The target was a DUF4926 domain-containing protein from Methylobacterium.

Target sequence: MVVDSRSPADRAPTGTAFRELDRVRTLAEVIGEDGERVPVGSTGTIVAVWGAGAAFDVEFTRPVEALAAIAPEDLVLVERAGA

Starting minibinder sequence: SRRIDIQNKRLADMIIDALRRGESREAIVAALREMAAGLSERQLLMLRENFRPYAEREGRLSEEVVSIFEEFADQQIEAVRRAAAQ

Folding the sequences together gives this model.
């Protein structure tokens, strides 16, 4: 039997770089570029990485369609881009 | 599309602000490339292809702003392509 080294206690490193196409969740309410209110906990897709990771453009489709620039400290990874 | 126009507006505003501060063309291009270092070739191409049409719709962006953007984008696209060929 092989023990899964990916136990719930495994720590994601602080400062793990988010990448284009990663799925992420916001830790705070964000206001989209057109004034849309994106609730805390909303998930979206990173579509651009700015300033070597100082900010990320995140595209949301639910509950509303919005684009917002979000700092990495306000994001957590939901799913790393595939493959 | 709307995302690309939003992103191009930010880049145009950066160029305008830097020109207003008296920064040289070379410094502006370098700062843009640093800001865009994480962008994929696909994303850079979309920005590049849509910048002049965006500038024409705005009617307020000078040829100086457009030429600085185009120099930045062409240099950054080439750098990304060269890195991918390594």
């Amino acid at each position: 039997m092989v023990v899964d080294s990916r136990s719930p206690a495994d720590r994601a490193p602080t400062g793990t770089a988010f990448r284009e196409l990663d799925r992420v969740r916001t830790l705070a309410e964000v206001i989209g570029e057109d004034g849309e209110r994106v609730p805390v906990g909303s998930t979206g897709t990173i579509v651009a990485v700015w300033g070597a990771g100082a900010a990320f453009d995140v595209e949301f489709t639910r509950p509303v369609e919005a684009l917002a620039a979000i700092a990495p400290e306000d994001l957590v990874l939901v799913e790393r881009a595939g493959a | 599309s709307r995302r690309i126009d939003i992103q191009n507006k930010r880049l145009a505003d950066m160029i305008i602000d830097a020109l207003r501060r008296g920064e040289s063309r070379e410094a502006i291009v370098a700062a843009l490339r640093e800001m865009a270092a994480g962008l994929s070739e696909r994303q850079l191409l979309m920005l590049r292809e849509n910048f002049r049409p965006y500038a024409e719709r705005e009617g307020r962006l000078s040829e100086e702003v457009v030429s600085i953007f185009e120099e930045f984008a062409d240099q950054q696209i080439e750098a990304v392509r060269r890195a991918a060929a390594q």

All structures here were computed, and every binding outcome came from a predicted score for the interface, not from a measurement.

## Variant 1: position 46

Mutating M to L at binder position 46 was predicted to strengthen binding. Neither side chain, in helix 3, made steady contact with the target, but the binder's loop residue A37 gained backbone hydrogen bonds to target G51 and A52 and packed against A52. The benefit may therefore have been indirect, through the seating of that loop. This variant became the parent, the design on which further mutations were made.

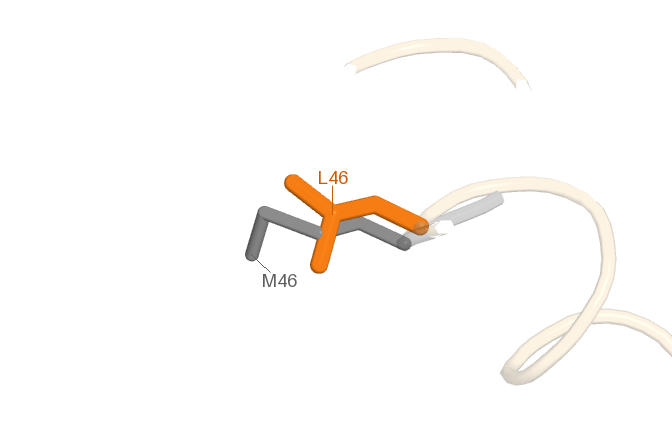
M to L at position 46, with the old side chain gray and the new one orange; target residues, otherwise blue, are too distant to appear. Dashes in these pictures mark polar contacts in a single prediction; the text goes by what most predictions agree on, which may be fewer bonds.

## Variant 2: position 3

With R to Y at position 3, predicted binding was weaker. In helix 1, the arginine had rested against target V47 and L67, whereas the tyrosine lay against E59 and L67. Binder A37 also lost its new contacts, so the cost may have extended beyond the mutated site. The parent was kept.

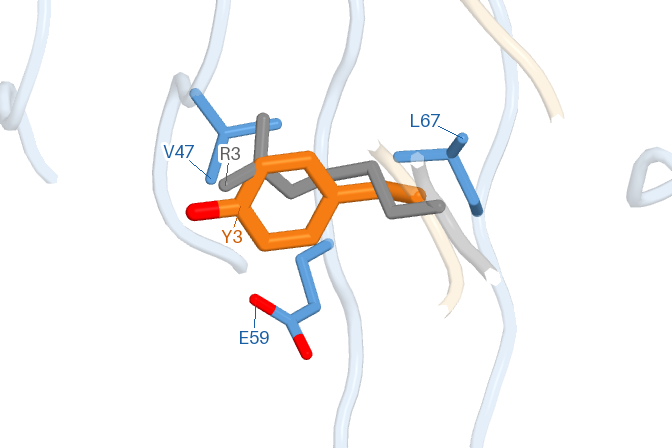
R to Y at position 3, beside target V47, E59 and L67.

## Variant 3: positions 3, 11 and 39

Combining R to F at position 3, L to F at position 11 and L to I at position 39 gave a design far inferior by the score. In the parent, R3 touched target V47 and L67, L11 touched W50, and L39 touched A48 and W50. The variant could not be placed reliably on the target and was dropped. Reshaping two side chains around W50 may have spoiled the fit, but no mutation was tested alone.

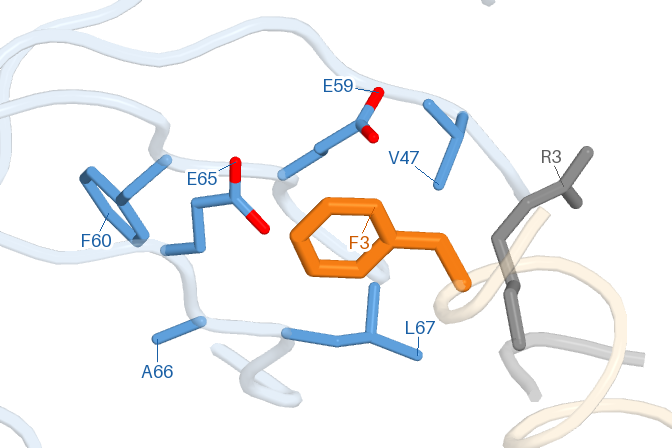
R to F at position 3, with nearby target residues including V47, E59 and L67.

## Variant 4: position 7

Q to M at position 7 was predicted to weaken binding greatly and was not kept. The helix 1 glutamine had packed against target W50 and hydrogen-bonded to D57. Methionine cannot donate that bond, which may have mattered in this parent, although the modelled complex was too uncertain to tell.

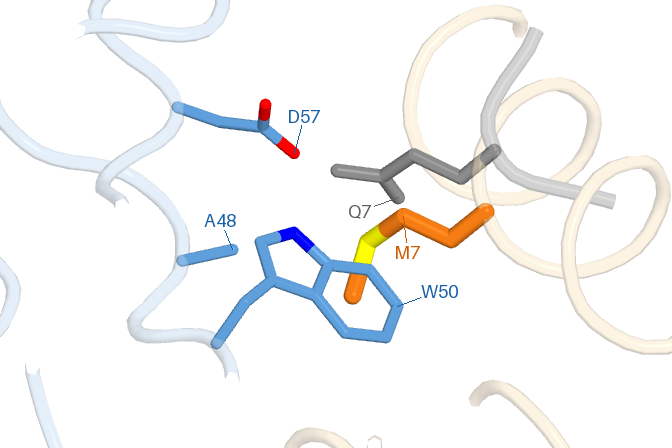
Q to M at position 7, near target A48, W50 and D57.

## Variant 5: positions 6, 10 and 38

A much weaker binder was expected from I to N at position 6, R to Y at position 10 and G to L at position 38. Binder I6 had lain against target E33 and L67, R10 had formed salt bridges with E33 and D57, and G38 had only grazed V49 and A52. No dependable binding mode emerged, and the parent stayed. Removing a positive charge between two acids was one plausible cause among the three changes.

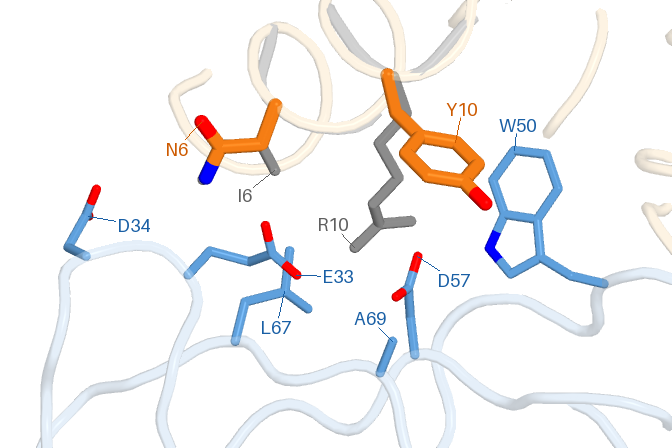
R to Y at position 10 and I to N at position 6, overlaid on the parent's pose near target E33, D57 and L67.

## Variant 6: position 35

After M to P at position 35, predicted binding was far weaker. This helix 2 methionine had packed against target W50 and shared a backbone hydrogen bond with G51. Proline has less reach and tends to distort helices, so it may have disturbed both contacts. The variant had no clear placement and was discarded.

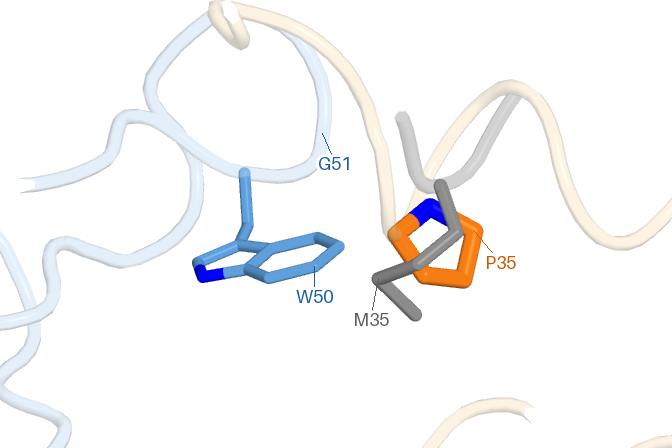
M to P at position 35, overlaid on the parent's pose beside target W50 and G51.

## Variant 7: position 7

Q to I at position 7 was far inferior by the score and was also dropped. Isoleucine could not replace the glutamine's hydrogen bond to target D57, and its branch near the backbone may have fitted poorly beside W50. The prediction was too unsettled to confirm either idea.

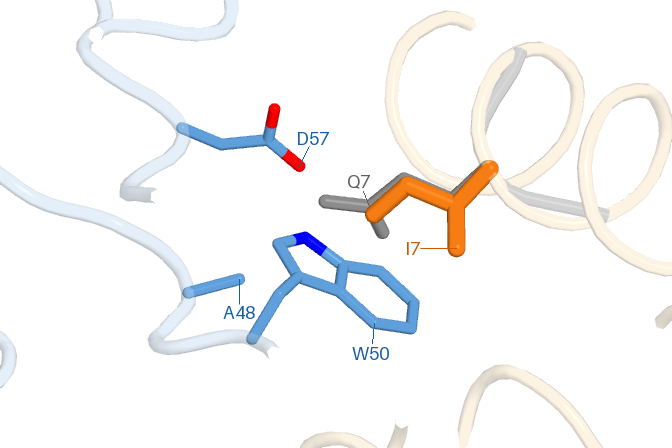
Q to I at position 7, overlaid on the parent's pose near target A48, W50 and D57.

## Variant 8: positions 2, 10 and 35

Together, R to A at position 2, R to K at position 10 and M to E at position 35 were predicted to weaken binding sharply. The parent's arginines had paired with target D34, E33 and D57, and its M35 with W50. Making the binder more negative beside these acids was probably unfavorable, but there was no trustworthy complex to inspect. None of the mutations was kept.

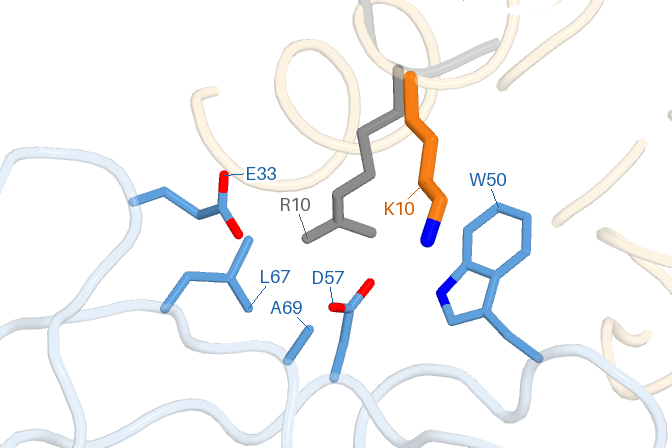
R to K at position 10, overlaid on the parent's pose near target E33, W50 and D57.

## Variant 9: position 2

R to L at position 2 was expected to give a much weaker binder. The arginine's salt bridge to target D34 disappeared, leucine found no lasting partner, and binder A37 lost its hold on target G51 and A52. This suggested that a positive partner for D34 helped seat the binder. The parent was retained.

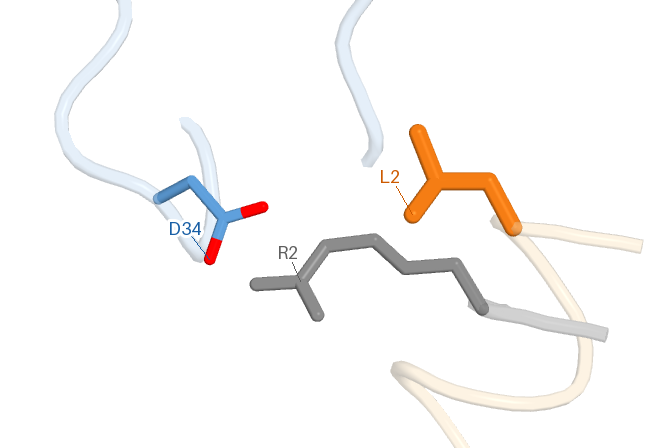
R to L at position 2, beside target D34.

## Variant 10: position 37

A to I at position 37 left predicted binding essentially unchanged. Both loop residues hydrogen-bonded to the backbone of target G51 and A52 and packed against A52, while binder Q43 gained a contact with target A48. Bonds made through the main chain probably explained the tolerance for a larger side chain. The parent kept its alanine.

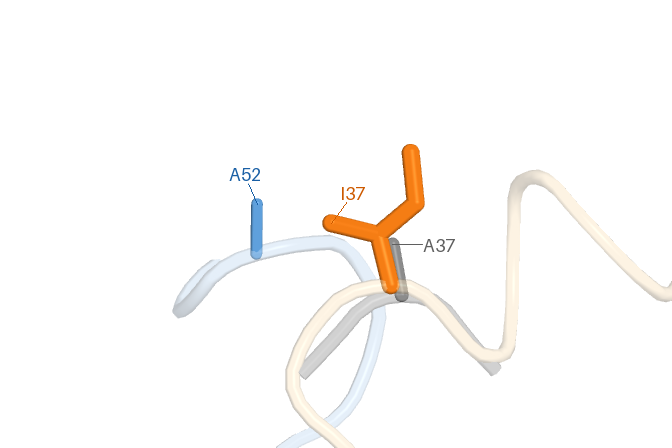
A to I at position 37 beside target A52, with the parent overlaid on the variant's pose.

## Variant 11: position 11

Predicted binding was much weaker with L to Y at position 11. The helix 1 leucine had leaned on target W50, where a bigger ring bearing a hydroxyl may have been hard to accommodate. The variant's position on the target remained uncertain, and leucine stayed.

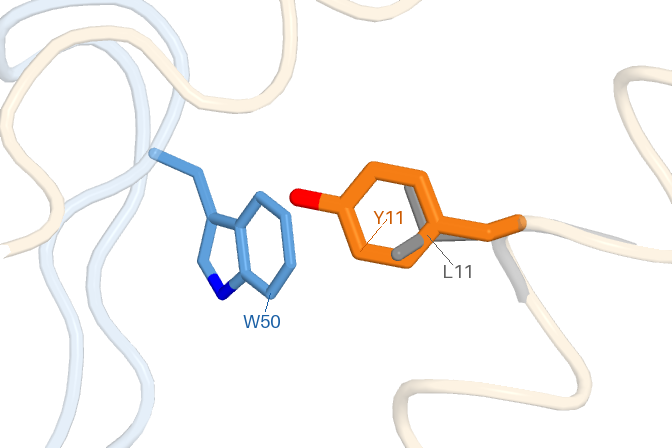
L to Y at position 11, overlaid on the parent's pose beside target W50.

## Variant 12: positions 3, 39 and 40

The variant with R to M at position 3, L to F at position 39 and S to Y at position 40 was far inferior by the score and was set aside. R3 had contacted target V47 and L67. In the binder's loop, L39 had packed against target A48 and W50 and bonded to the V49 backbone, while S40 hydrogen-bonded to E20. Two aromatic rings may have crowded this loop, though no reliable structure showed it.

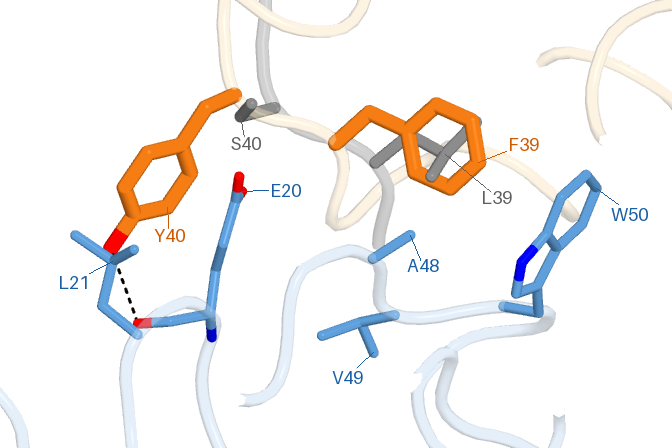
L to F at position 39 and S to Y at position 40, near target E20, A48, V49 and W50.

## Variant 13: positions 10, 34 and 42

R to P at position 10, E to A at position 34 and R to E at position 42 were jointly predicted to weaken binding greatly. Binder E34 had only brushed target G51, but R10 had bridged E33 and D57, and R42 had paired with E20 in the starting design. A proline within helix 1 and a charge reversal near an acid were both plausible liabilities. No convincing complex was found, and the parent stood.

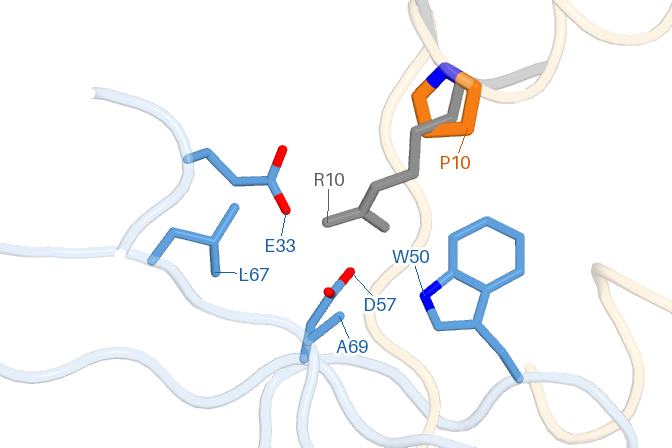
R to P at position 10, overlaid on the parent's pose near target E33, W50 and D57.

## Variant 14: positions 3, 6 and 43

With R to Y at position 3, I to K at position 6 and Q to N at position 43, predicted binding was stronger. Y3 preserved the packing against target V47 and L67, and N43, like the glutamine, only skimmed V47 and A48. K6 kept the isoleucine's contacts with target E33 and L67 and added salt bridges to D34 and E36, while binder R2 switched from D34 to E65.

Lysine offers both a hydrocarbon stem for packing and a charged tip. It was a likely contributor, since the tyrosine alone had been unfavorable, but it was never isolated. All three mutations passed into the new parent.

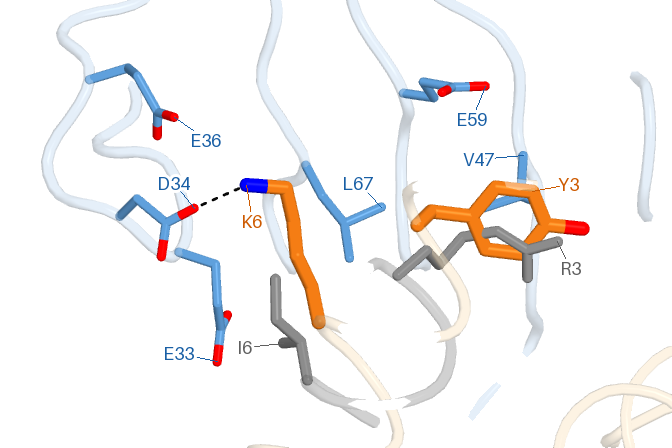
I to K at position 6 and R to Y at position 3, near target E33, D34, E36, V47 and L67.

## Variant 15: position 36

A to F at position 36 was expected to make a far weaker binder. The alanine, at the end of helix 2, had made only glancing contact with target W50. There may have been no room for a phenyl ring, although the variant could not be positioned with confidence. It was not carried forward.

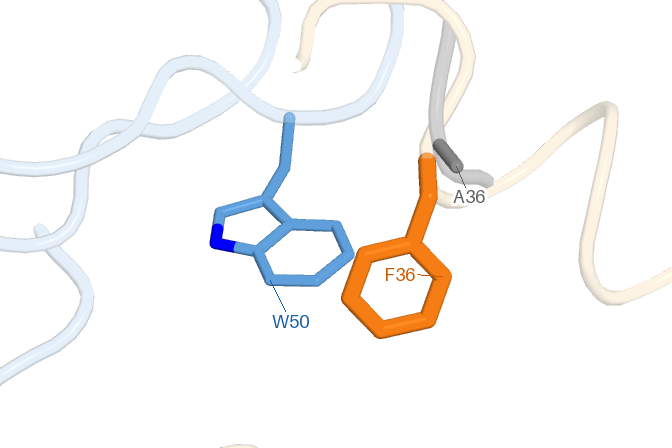
A to F at position 36, overlaid on the parent's pose beside target W50.

## Variant 16: positions 3, 10 and 36

Y to F at position 3, R to P at position 10 and A to S at position 36 made predicted binding much weaker. Y3 had rested on target V47 and L67, and A36 had sat near W50. Proline was the most drastic change, removing the charge that paired with E33 and D57, but the uncertain complex left the cause open. The parent was unchanged.

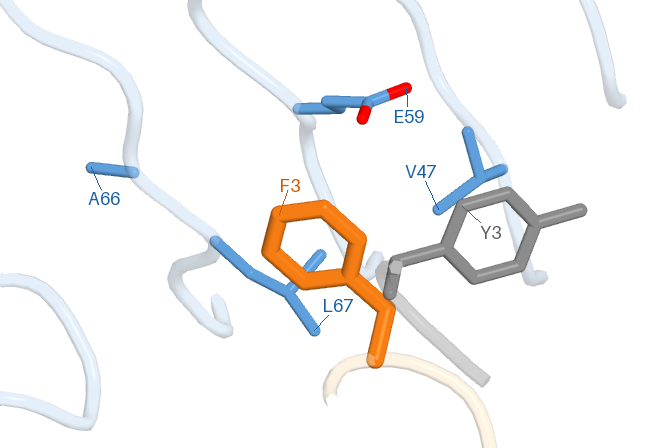
Y to F at position 3, near target V47, E59, A66 and L67.

## Variant 17: position 7

Q to M at position 7, now made on the parent from variant 14, was predicted to strengthen binding. Methionine gave up the hydrogen bond to target D57 but packed against A48 as well as W50. Binder A36 gained packing against W50, A37 against G51, and N43 hydrogen-bonded to the target's V47 backbone, while K6 lost its packing against E33. The mutation was kept.

The same mutation had been far inferior by the score in variant 4. Perhaps the K6 salt bridges now steadied helix 1 enough to trade a polar bond for nonpolar packing.

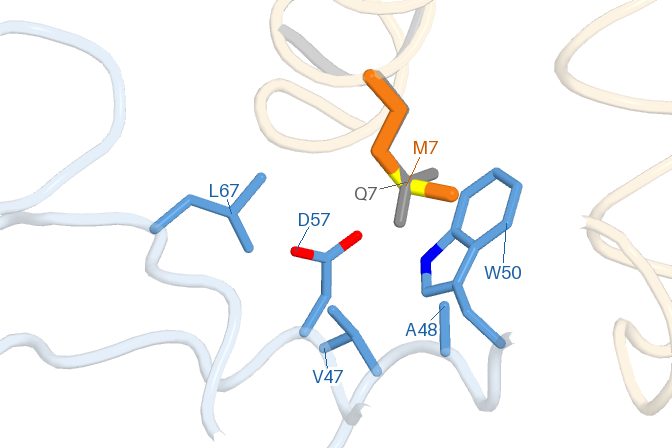
Q to M at position 7, near target V47, A48, W50, D57 and L67.

## The final design and the target's preferences

Variant 17 was the best design overall, with predicted binding far stronger than at the start and a confidently modelled interface. It carried R to Y at position 3, I to K at position 6, Q to M at position 7, Q to N at position 43 and M to L at position 46.

Final sequence: SRYIDKMNKRLADMIIDALRRGESREAIVAALREMAAGLSERNLLLLRENFRPYAEREGRLSEEVVSIFEEFADQQIEAVRRAAAQ

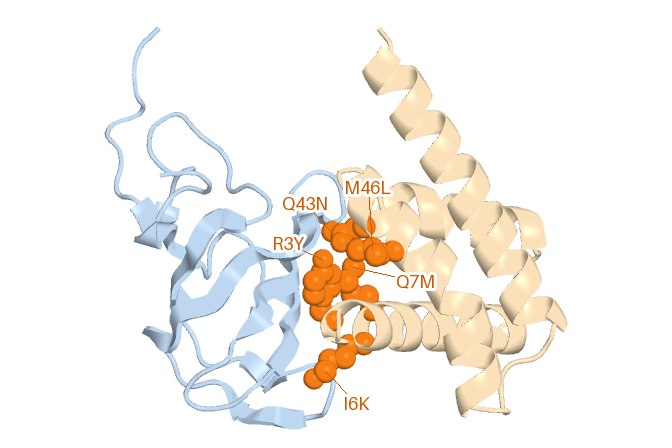
The final complex, with the target pale blue, the binder pale orange and side chains that differ from the start as orange spheres.

The predictions favored nonaromatic, nonpolar side chains around target W50, supplied by binder M7, L11, M35, A36 and L39, with Y3 covering target V47 and L67. They also favored positive charge on helix 1, where K6 met target D34 and E36 and R10 met E33 and D57. Binder positions 35, 37 and 39 held target V49, G51 and A52 through backbone hydrogen bonds, with either alanine or isoleucine tolerated at 37. The small polar S40 and N43 added bonds to target E20 and the V47 backbone.

The predictions disfavored tyrosine at position 11, phenylalanine at 36, proline at 35 and leaving target D34 without a positive partner. Every variant that replaced R10 or L39 also fared poorly, though always alongside other mutations. Methionine at position 7 was favored only after positions 3, 6 and 43 had changed, so that preference depended on the rest of the binder.